Target: Transcriptional regulator, GntR family, from Bacillaceae: MDSIVKSEPFHIQAYKNIQRTLLEKEFSPGEQLTETSLAKKLGISRGPVREAIRMLLHDGLLVQKGVHVYVFDPQLKDVLDLYLCKERLEPLGARLAASNIDEPGIKELNSIISKTESALSNKSDNKEIASLNTDFHSLISKYSQNQQLIQFMNLIRAKNIYMRNVLLGDFTRKENFIDEHKNIADAIINRNPDAAETLMKEHIKNDLDTWKIIFNDQEGDEKL
Starting binder, the first incumbent: MTLEEYRQTRREMYAELRRLRDGNNALYDAIEAEMKRRGVDDEDDLEALVEAREASSKEYLEQLELAQKTLLALWADVMEGQ

Computed backbone of the complex, before any changes:
């Protein structure tokens, strides 16, 4: 039996639209969302909207509190929790990429580094620099060739982009992170898995330390 | 500006954003209550409340963008003052 091939189902289109809207800061953190308001905004029925909401609840970009659904309202604790996961998964990704990256992957990695250097030298806007930073991490995950890791990192990336956008906006560490990226890339290109893992772990820790400095994590700050 | 002055300014700006968000959510609650009172399941006849909610959402997003631009500039000042 043959099925008719159609464009994407409406609930997938709604899911993608709502997710993009969240990531672009077009919903307020902690704002209530309803099927009725979203259906009106999207010009579609409530059924596809309800399913899109369920998908976003599973992603953690929406949160259910009782009978109501809210846009995820991240706090510093949510960032710290995500970074505990990143500290384990991204170093593993870098380690595996050092073993698995091929010649096209090496060219892509060098290109991202070169583009990042040019963007910093030209004082490009912080959105471009943040996008290049995201691309660097995504490429390393891709060339880990671990499909489970890639899937986990895609979810973490979406939540990290959202939390950065609503808590920090266009902030970036600038020069400090590019040297760290270059050192990680060199370890991967030179096929040094132990160094790639160690350098990535240090990089993720440096990113987290910046968050702690900006927000003054009271439990962590008392020992410093 | 000192780092602690920056942090205090950030807290104050986000506290005000939270007040705006709470007001916006109260409009969602008011719309839900009015739909229940009328026995309807859509917003089609609640134009004044919907307009207020949309205006409130727009104000929040404008203030968020302004706060984040301000905080980015203040962070640069903190780093220069070291």
Every structure and outcome described here was computed; nothing was measured.

The first step combined three replacements, Arg7→Tyr + Tyr28→Asp + Leu72→Pro. On helix 1, Arg7 hydrogen-bonded through its side chain to the backbone of the target's Ile213 and packed on Asn216, while Tyr28 lay over the target's Glu31, Gln32 and Thr34 and hydrogen-bonded to Glu31 and the backbone of Gln32. Leu72, on helix 2, packed on the target's Phe171. When the trio was modeled, the complex with the target was predicted to be strongly destabilized, and the incumbent stayed. No reliable binding arrangement emerged, so the new contacts cannot be read. A likely factor is proline's poor fit within a helix, although Asp28 would also have brought negative charge towards Glu31.

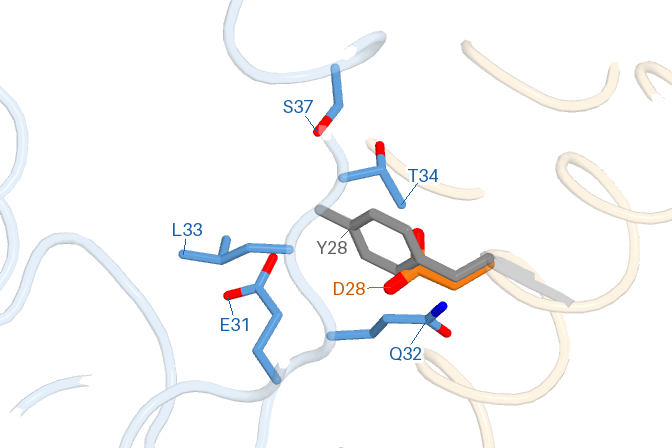
Close-up of Tyr28→Asp laid onto the earlier design's pose, with the old side chain gray, the new one orange and target residues including Glu31, Gln32 and Thr34 blue. The close-ups each come from a single predicted structure, whose polar contacts are dashed; only those that persist from model to model count as bonds in the text.

The next step was Arg7→Met + Glu32→Asp + Glu54→Lys + Leu61→Arg. Arg7 held the target's Ile213 backbone and Asn216, as before. Further along helix 1, Glu32 hydrogen-bonded to the target's His68. On helix 2, Glu54 formed a salt bridge with the target's Lys41, and Leu61 packed on Glu26. For the binder carrying these four replacements, the predicted association with the target was heavily disfavored relative to the incumbent, which was kept. The model again settled on no dependable placement. Lys54 would have set positive charge against Lys41, a plausible contributor, but the four effects cannot be separated.

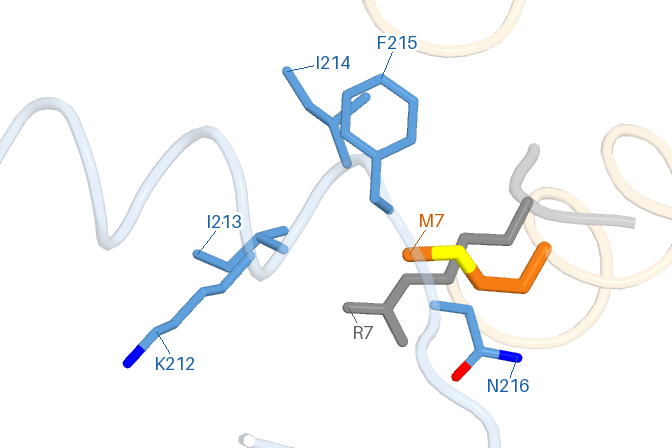
Close-up of Arg7→Met beside the target's Ile213, Ile214 and Asn216.

Then came Leu3→Met + Glu32→Tyr + Ser57→Lys + Gln68→Leu. Leu3, near the start of helix 1, packed on the target's Ile213, and Glu32 still bonded to His68. On helix 2, Ser57 hydrogen-bonded to the target's Glu31, while Gln68 reached Lys25 and the backbone of Asn165 and Val166 and packed on Gly169. The binder was altered at all four places, and its predicted grip on the target was greatly loosened; the incumbent stood. With no trustworthy pose, individual contacts could not be followed. Leu68 cannot form the side-chain hydrogen bonds that Gln68 made, which may explain part of the loss.

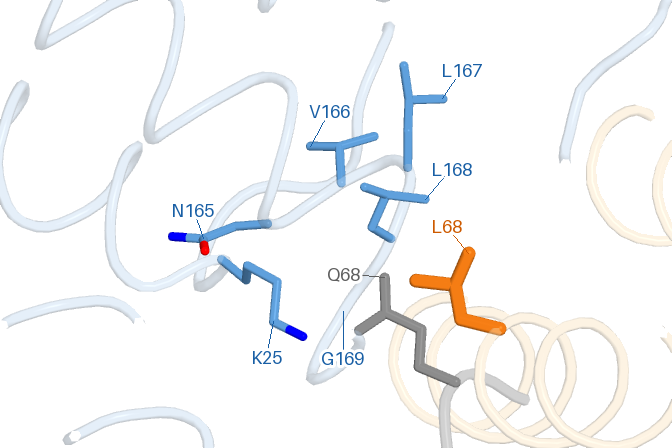
Close-up of Gln68→Leu near the target's Lys25, Asn165, Val166 and Gly169.

The following step tried Tyr14→Pro + Glu32→Val + Glu43→Asp + Glu54→Lys. Tyr14, on helix 1, hydrogen-bonded to the backbone of the target's Val166 and Leu167. Glu32 bonded to His68, and Glu43, in the loop between the helices, bonded to and packed on Thr36. Glu54 paired with Lys41. Predicted affinity for the target after these replacements was sharply reduced, so none was carried forward. The binder found no stable position in the model. Proline inside helix 1 probably disturbed its shape, but the other three changes may have contributed.

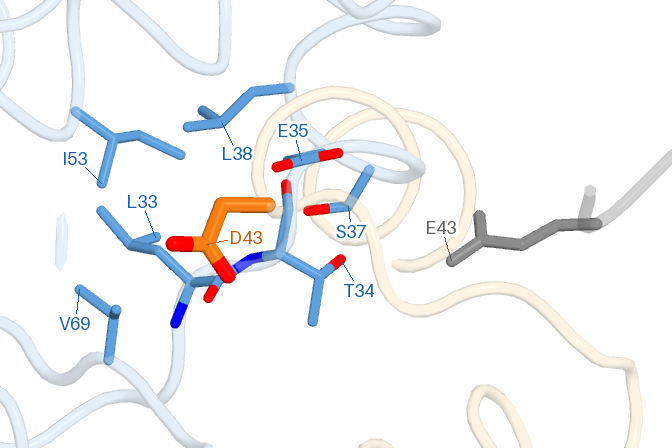
Close-up of Glu43→Asp laid onto the earlier design's pose, near the target's Thr34, Ser37 and Leu38.

Asn24→Glu + Glu43→Gln + Arg53→His + Leu61→Arg followed. Asn24 on helix 1 and Arg53 on helix 2 only grazed the target, at Glu31 and Ser37. Glu43 held Thr36, and Leu61 packed on Glu26. These replacements in the binder were predicted to weaken binding to the target, plainly but less drastically than the earlier ones, and the incumbent remained. Gln43 lost its hold on Thr36, and Arg61 made only marginal contact with Ser28 and Glu31. Tyr28 gave up its hydrogen bonds to Glu31 and the Gln32 backbone, while Tyr14 gained packing on Leu167. Losing the polar contacts of residues 28 and 43 probably mattered, though no single replacement can be blamed.

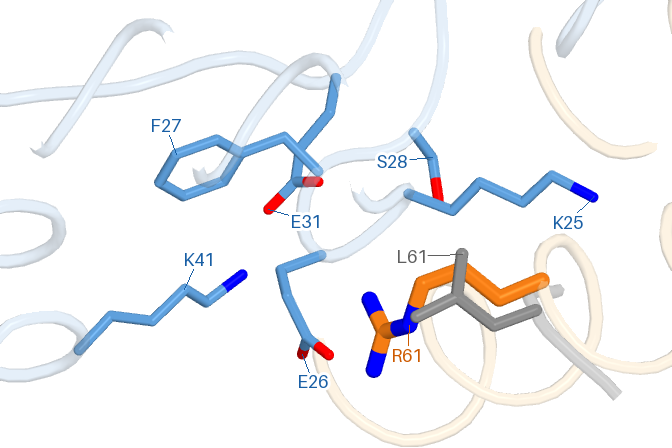
Close-up of Leu61→Arg among the target's Glu26, Ser28 and Glu31.

The next step, Arg7→Lys + Tyr28→Thr + Leu64→Phe + Trp75→Leu, returned to two helix 1 positions and added two on helix 2. Arg7 and Tyr28 had their original contacts. Leu64 sat at the edge of Lys25 and Val166, and Trp75 packed on the target's Phe171 and Ile214. Scoring the four together suggested better binding to the target, and this design became the incumbent. Lys7 hydrogen-bonded to the backbone of Ile213 and Asn216. Thr28 kept only packing on Gln32, Phe64 packed on Pro29 and Val166, and Leu75 retained both of Trp75's partners. Tyr60 gained a hydrogen bond to the Pro29 backbone, whereas Tyr14 lost its two. The larger, aromatic Phe64 may have helped by covering more nonpolar surface, but the benefit belongs to the group.

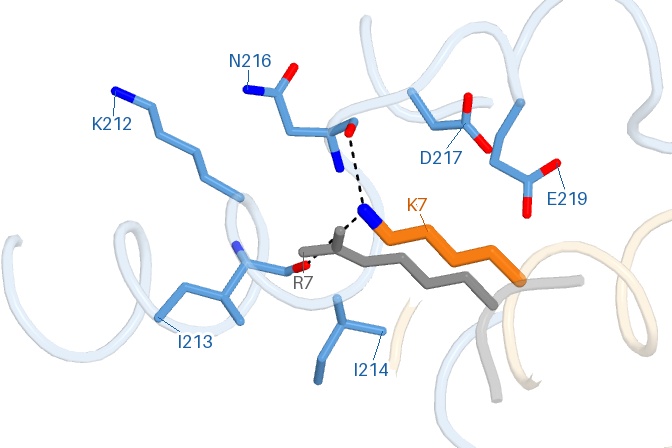
Close-up of Arg7→Lys near the target's Ile213, Ile214 and Asn216.

On that new incumbent, Tyr14→Phe + Gln68→His + Leu75→Trp was tried. Tyr14 now merely skirted Val166, Leu167 and Leu224. Gln68 hydrogen-bonded to the backbone of Asn165 and Val166, and Leu75 packed on Phe171 and Ile214. When the three replacements were modeled, the complex with the target was predicted to be essentially unaffected, and the incumbent was retained. Phe14 packed on Leu167, His68 bonded to the backbone of Val166 and Gly169, and Trp75 added Ile213 to its partners. Lys7 lost its bond to the Ile213 backbone. These gains and losses may have offset one another.

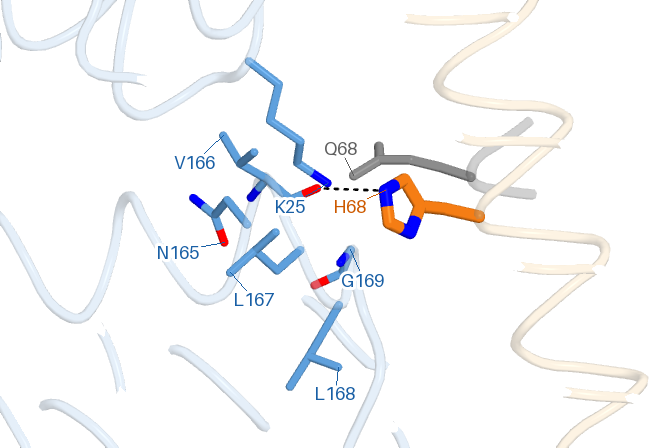
Close-up of Gln68→His by the target's Asn165, Val166 and Gly169.

Arg21→Leu + Glu54→Lys came next. Arg21, on helix 1, packed on the target's Gly30 and formed a salt bridge with Asp73; Glu54 now lay only at the fringe of Lys41. For the binder carrying both replacements, the predicted association with the target was strongly disfavored relative to the incumbent, which remained in place. Leu21 packed on Gly30 and Glu31, and the binder's Arg18 took over the salt bridge with Asp73. Lys54 held no lasting contact. An uncharged Leu21 cannot pair with Asp73, and Arg18's substitute bond evidently did not restore the prediction; how much Lys54 added is unclear.

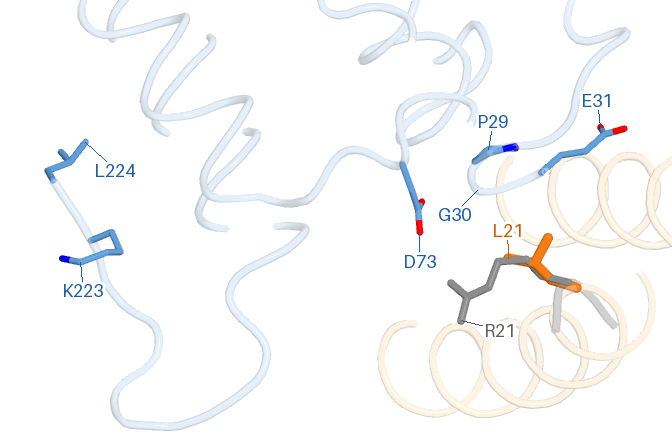
Close-up of Arg21→Leu with the target's Gly30, Glu31 and Asp73.

The following replacements all lay on helix 2: Glu47→Pro + Glu54→Asp + Glu62→Arg + Gln68→His. Glu47 and Glu62 did not touch the target, Glu54 was peripheral to Lys41, and Gln68 held the backbone of Asn165 and Val166. The binder was altered by the set, and its predicted grip on the target was thereby loosened; the incumbent stayed. Asp54 lost its marginal contact, and His68 kept the Asn165 backbone but not that of Val166. In the loop, Glu43 bonded to Thr36 and Asp44 paired with Lys40, while Asp41 lost its backbone hydrogen bond to Arg46. The contacts do not single out a cause.

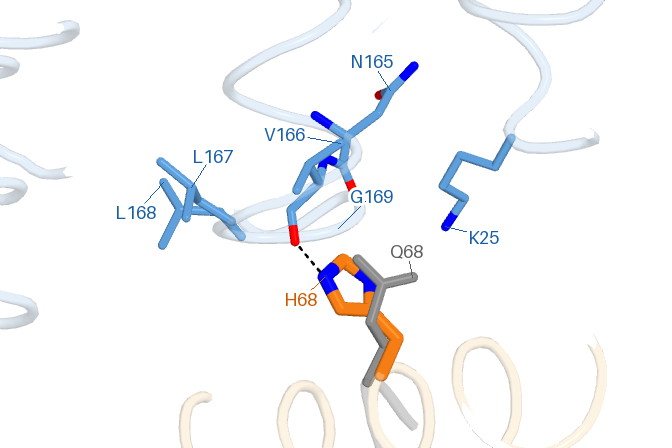
Close-up of Gln68→His beside the target's Asn165, Val166 and Gly169.

Arg10→Gly + Glu32→Asp + Phe64→Tyr was next. On helix 1, Arg10 hydrogen-bonded to the Ile214 backbone, packed on Phe215 and paired with the target's Glu219, while Glu32 packed on Thr34. Phe64 packed on Pro29 and Val166. Predicted affinity for the target after these replacements was about unchanged, and the incumbent was kept. Gly10 gave up nearly everything, but the binder's Tyr6 now bonded to Asn216 and the Ile214 backbone. Asp32 was left with slight contact. Tyr64 kept the packing and added a hydrogen bond to the Val166 backbone. The new polar contacts may have compensated for those lost with Arg10.

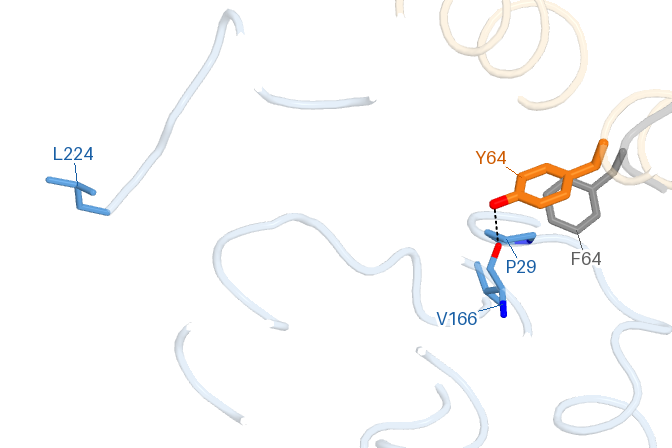
Close-up of Phe64→Tyr against the target's Pro29, Val166 and Leu224.

Two helix 2 replacements followed, Glu65→Gln + Leu72→Gly. Glu65 was just within reach of Lys25, and Leu72 packed on the target's Asp170 and Phe171. Together, these replacements in the binder were predicted to strengthen binding to the target, and both were carried into a new incumbent. Gln65 hydrogen-bonded to the Lys25 backbone, and the neighboring Leu61 gained packing on Phe27. Gly72, with no side chain to pack, retained only faint contact with Leu168 and Phe171. The polar gain at 65 may have outweighed the packing lost at 72, though the pair was not tested separately.

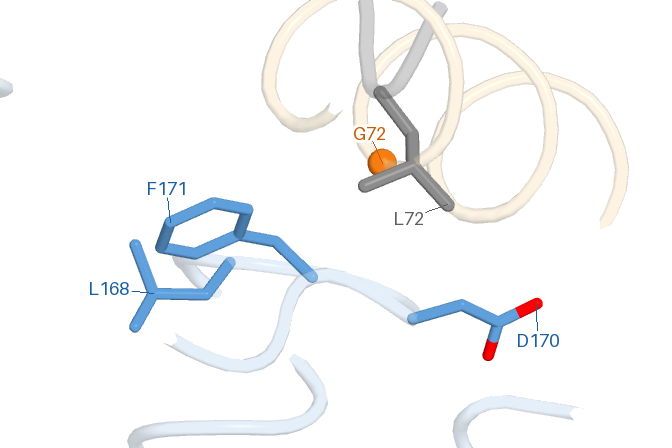
Close-up of Leu72→Gly near the target's Leu168, Asp170 and Phe171.

Arg10→Lys + Gly72→Asp was then applied to this incumbent. Arg10 bonded to the Ile214 backbone and packed on Phe215; Gly72 had little contact to lose. Scoring the pair suggested poorer binding to the target, and the incumbent stayed. Lys10 kept Phe215 but lost the hydrogen bond. Asp72 packed on Gly169 and bonded to the Asp170 backbone, yet its negative charge also sat close to that of Asp170. Repulsion there is a likely cost, although Lys10 may share responsibility.

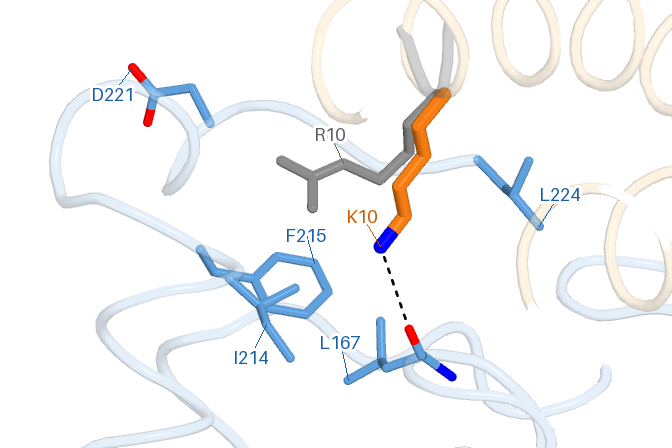
Close-up of Arg10→Lys near the target's Ile214 and Phe215.

Leu27→Ala + Ile31→Val + Leu74→Asp moved away from the interface: none of the three original residues, two on helix 1 and one on helix 2, touched the target. When they were replaced in the model, the predicted complex with the target was virtually unaffected, and the incumbent was retained. The new residues made no target contact either. Asn25 lost packing on Glu31 and Gln32, and Leu61 lost Phe27. The distance of all three positions from the target fits the small net effect.

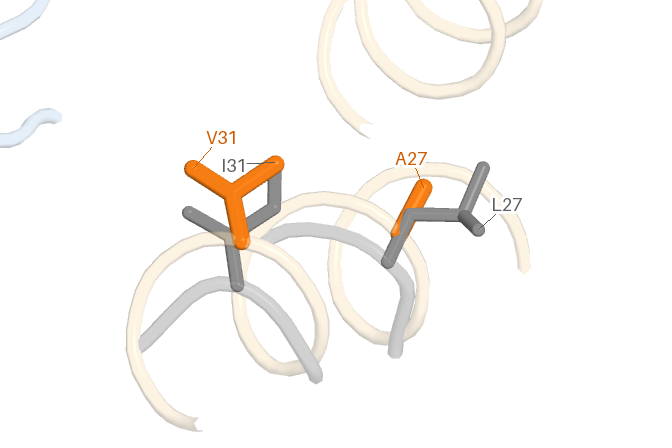
Close-up of Leu27→Ala and Ile31→Val, with no target residue close enough to be drawn.

The next step was Asp42→Gln + Val50→Ile + Tyr60→Glu. Asp42 in the loop and Val50 on helix 2 had only glancing contact with Thr36 and Lys40. Tyr60, on helix 2, packed on Ser28 and hydrogen-bonded to the Pro29 backbone. For the binder carrying this set, the predicted association with the target was much less favorable than the incumbent's, so the incumbent stood. Glu60 still packed on Ser28 but lost the Pro29 bond; Asn25 and Glu32 also lost packing. Replacing an aromatic ring with a charged acid probably hurt here, but the other two replacements were not ruled out.

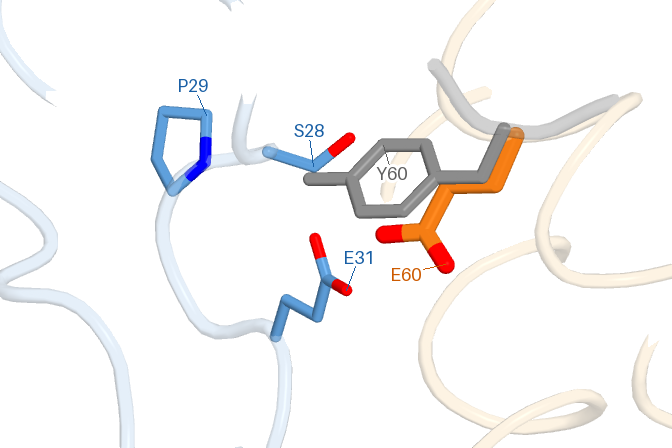
Close-up of Tyr60→Glu by the target's Ser28, Pro29 and Glu31.

Tyr6→Phe + Glu43→Lys followed. Tyr6, on helix 1, was only lightly in touch with Ile214, while Glu43 in the loop packed on Thr36. The binder was altered by both replacements, and its predicted grip on the target was greatly loosened; the incumbent was unchanged. Phe6 behaved like Tyr6, but Lys43 lost Thr36, and Asp41 lost its backbone bond to Arg46. Arg53 gained a salt bridge with Glu31, and Glu54 gained one with Lys40, without rescuing the prediction. Positive charge at 43 probably suited this region poorly, given the target's Lys40 and Arg46.

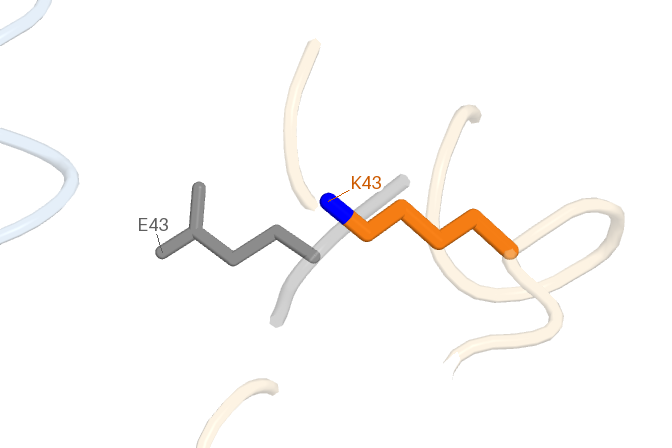
Close-up of Glu43→Lys, with the old binder laid onto the new pose and no target residue close enough to be drawn.

Arg38→Leu + Gln68→Asn + Thr70→Ile came last. Arg38 on helix 1 and Thr70 on helix 2 did not touch the target, while Gln68 bonded to the Val166 backbone and packed on Val166. Predicted affinity for the target after the three replacements was improved, and all were carried forward. Asn68 hydrogen-bonded to Lys25 and to the backbone of Asn165 and Val166. Glu54 paired with Lys40, Phe64 packed on Lys25, and Gln65 bonded to Glu26; Asp41 lost its salt bridge with Arg46. The extra polar contacts around Lys25 offer a reasonable explanation, but Leu38 and Ile70 may have contributed indirectly.

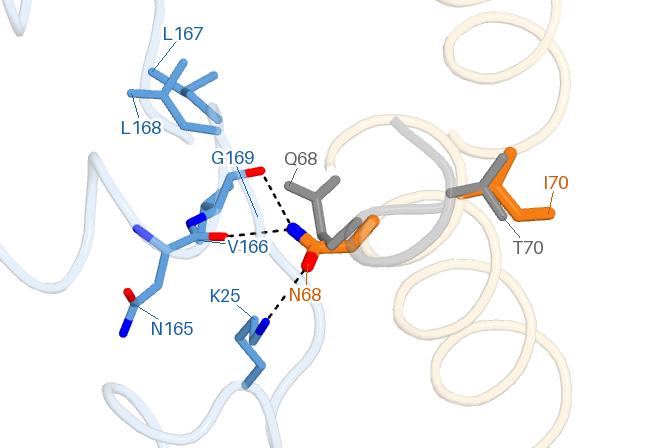
Close-up of Gln68→Asn and Thr70→Ile near the target's Lys25, Asn165 and Val166.

That last incumbent was the best design overall, predicted to bind far better than the starting binder: MTLEEYKQTRREMYAELRRLRDGNNALTDAIEAEMKRLGVDDEDDLEALVEAREASSKEYLEQFQLANKILGALLADVMEGQ

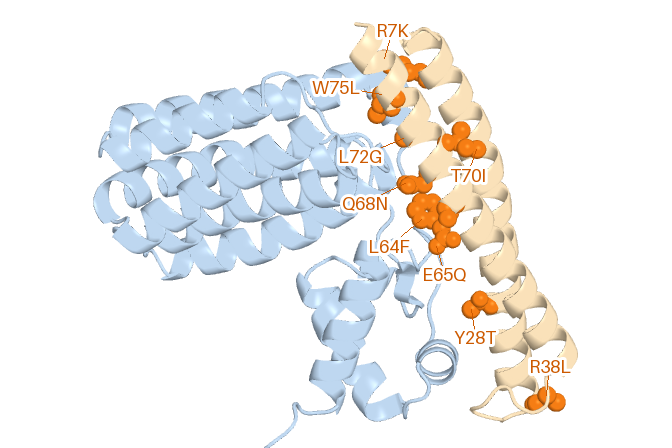
The whole final complex, with the target pale blue, the binder pale orange and the side chains that differ from the start shown as orange spheres.

For this target, the predictions favored a binder whose two helices each carried a distinct share of the contacts. On helix 1, position 7 suited a long, basic side chain: Lys was in an improved design, while Tyr and Met appeared only in failed groups. Arg21 was worth keeping opposite Asp73. Position 10 was more forgiving, since Gly was tolerated when Tyr6 supplied new contacts. Thr worked at 28, whereas Asp there belonged to a poor group.

On helix 2, the predictions favored Tyr60 and Leu61, an aromatic residue at 64, and small polar amides at 65 and 68. Either Leu or Trp served at 75. Gly72 was accepted, but Asp there risked repulsion from Asp170. Acidic residues suited the basic patch of Lys40, Lys41 and Arg46: every group that replaced Glu43 or Glu54 fell behind, even when the new residue was Asp.

The predictions advised against proline within the helices, lysine at 43 or 54, and a purely nonpolar residue at 68. Most of these lessons come from grouped replacements, so they are leads to be tested one at a time.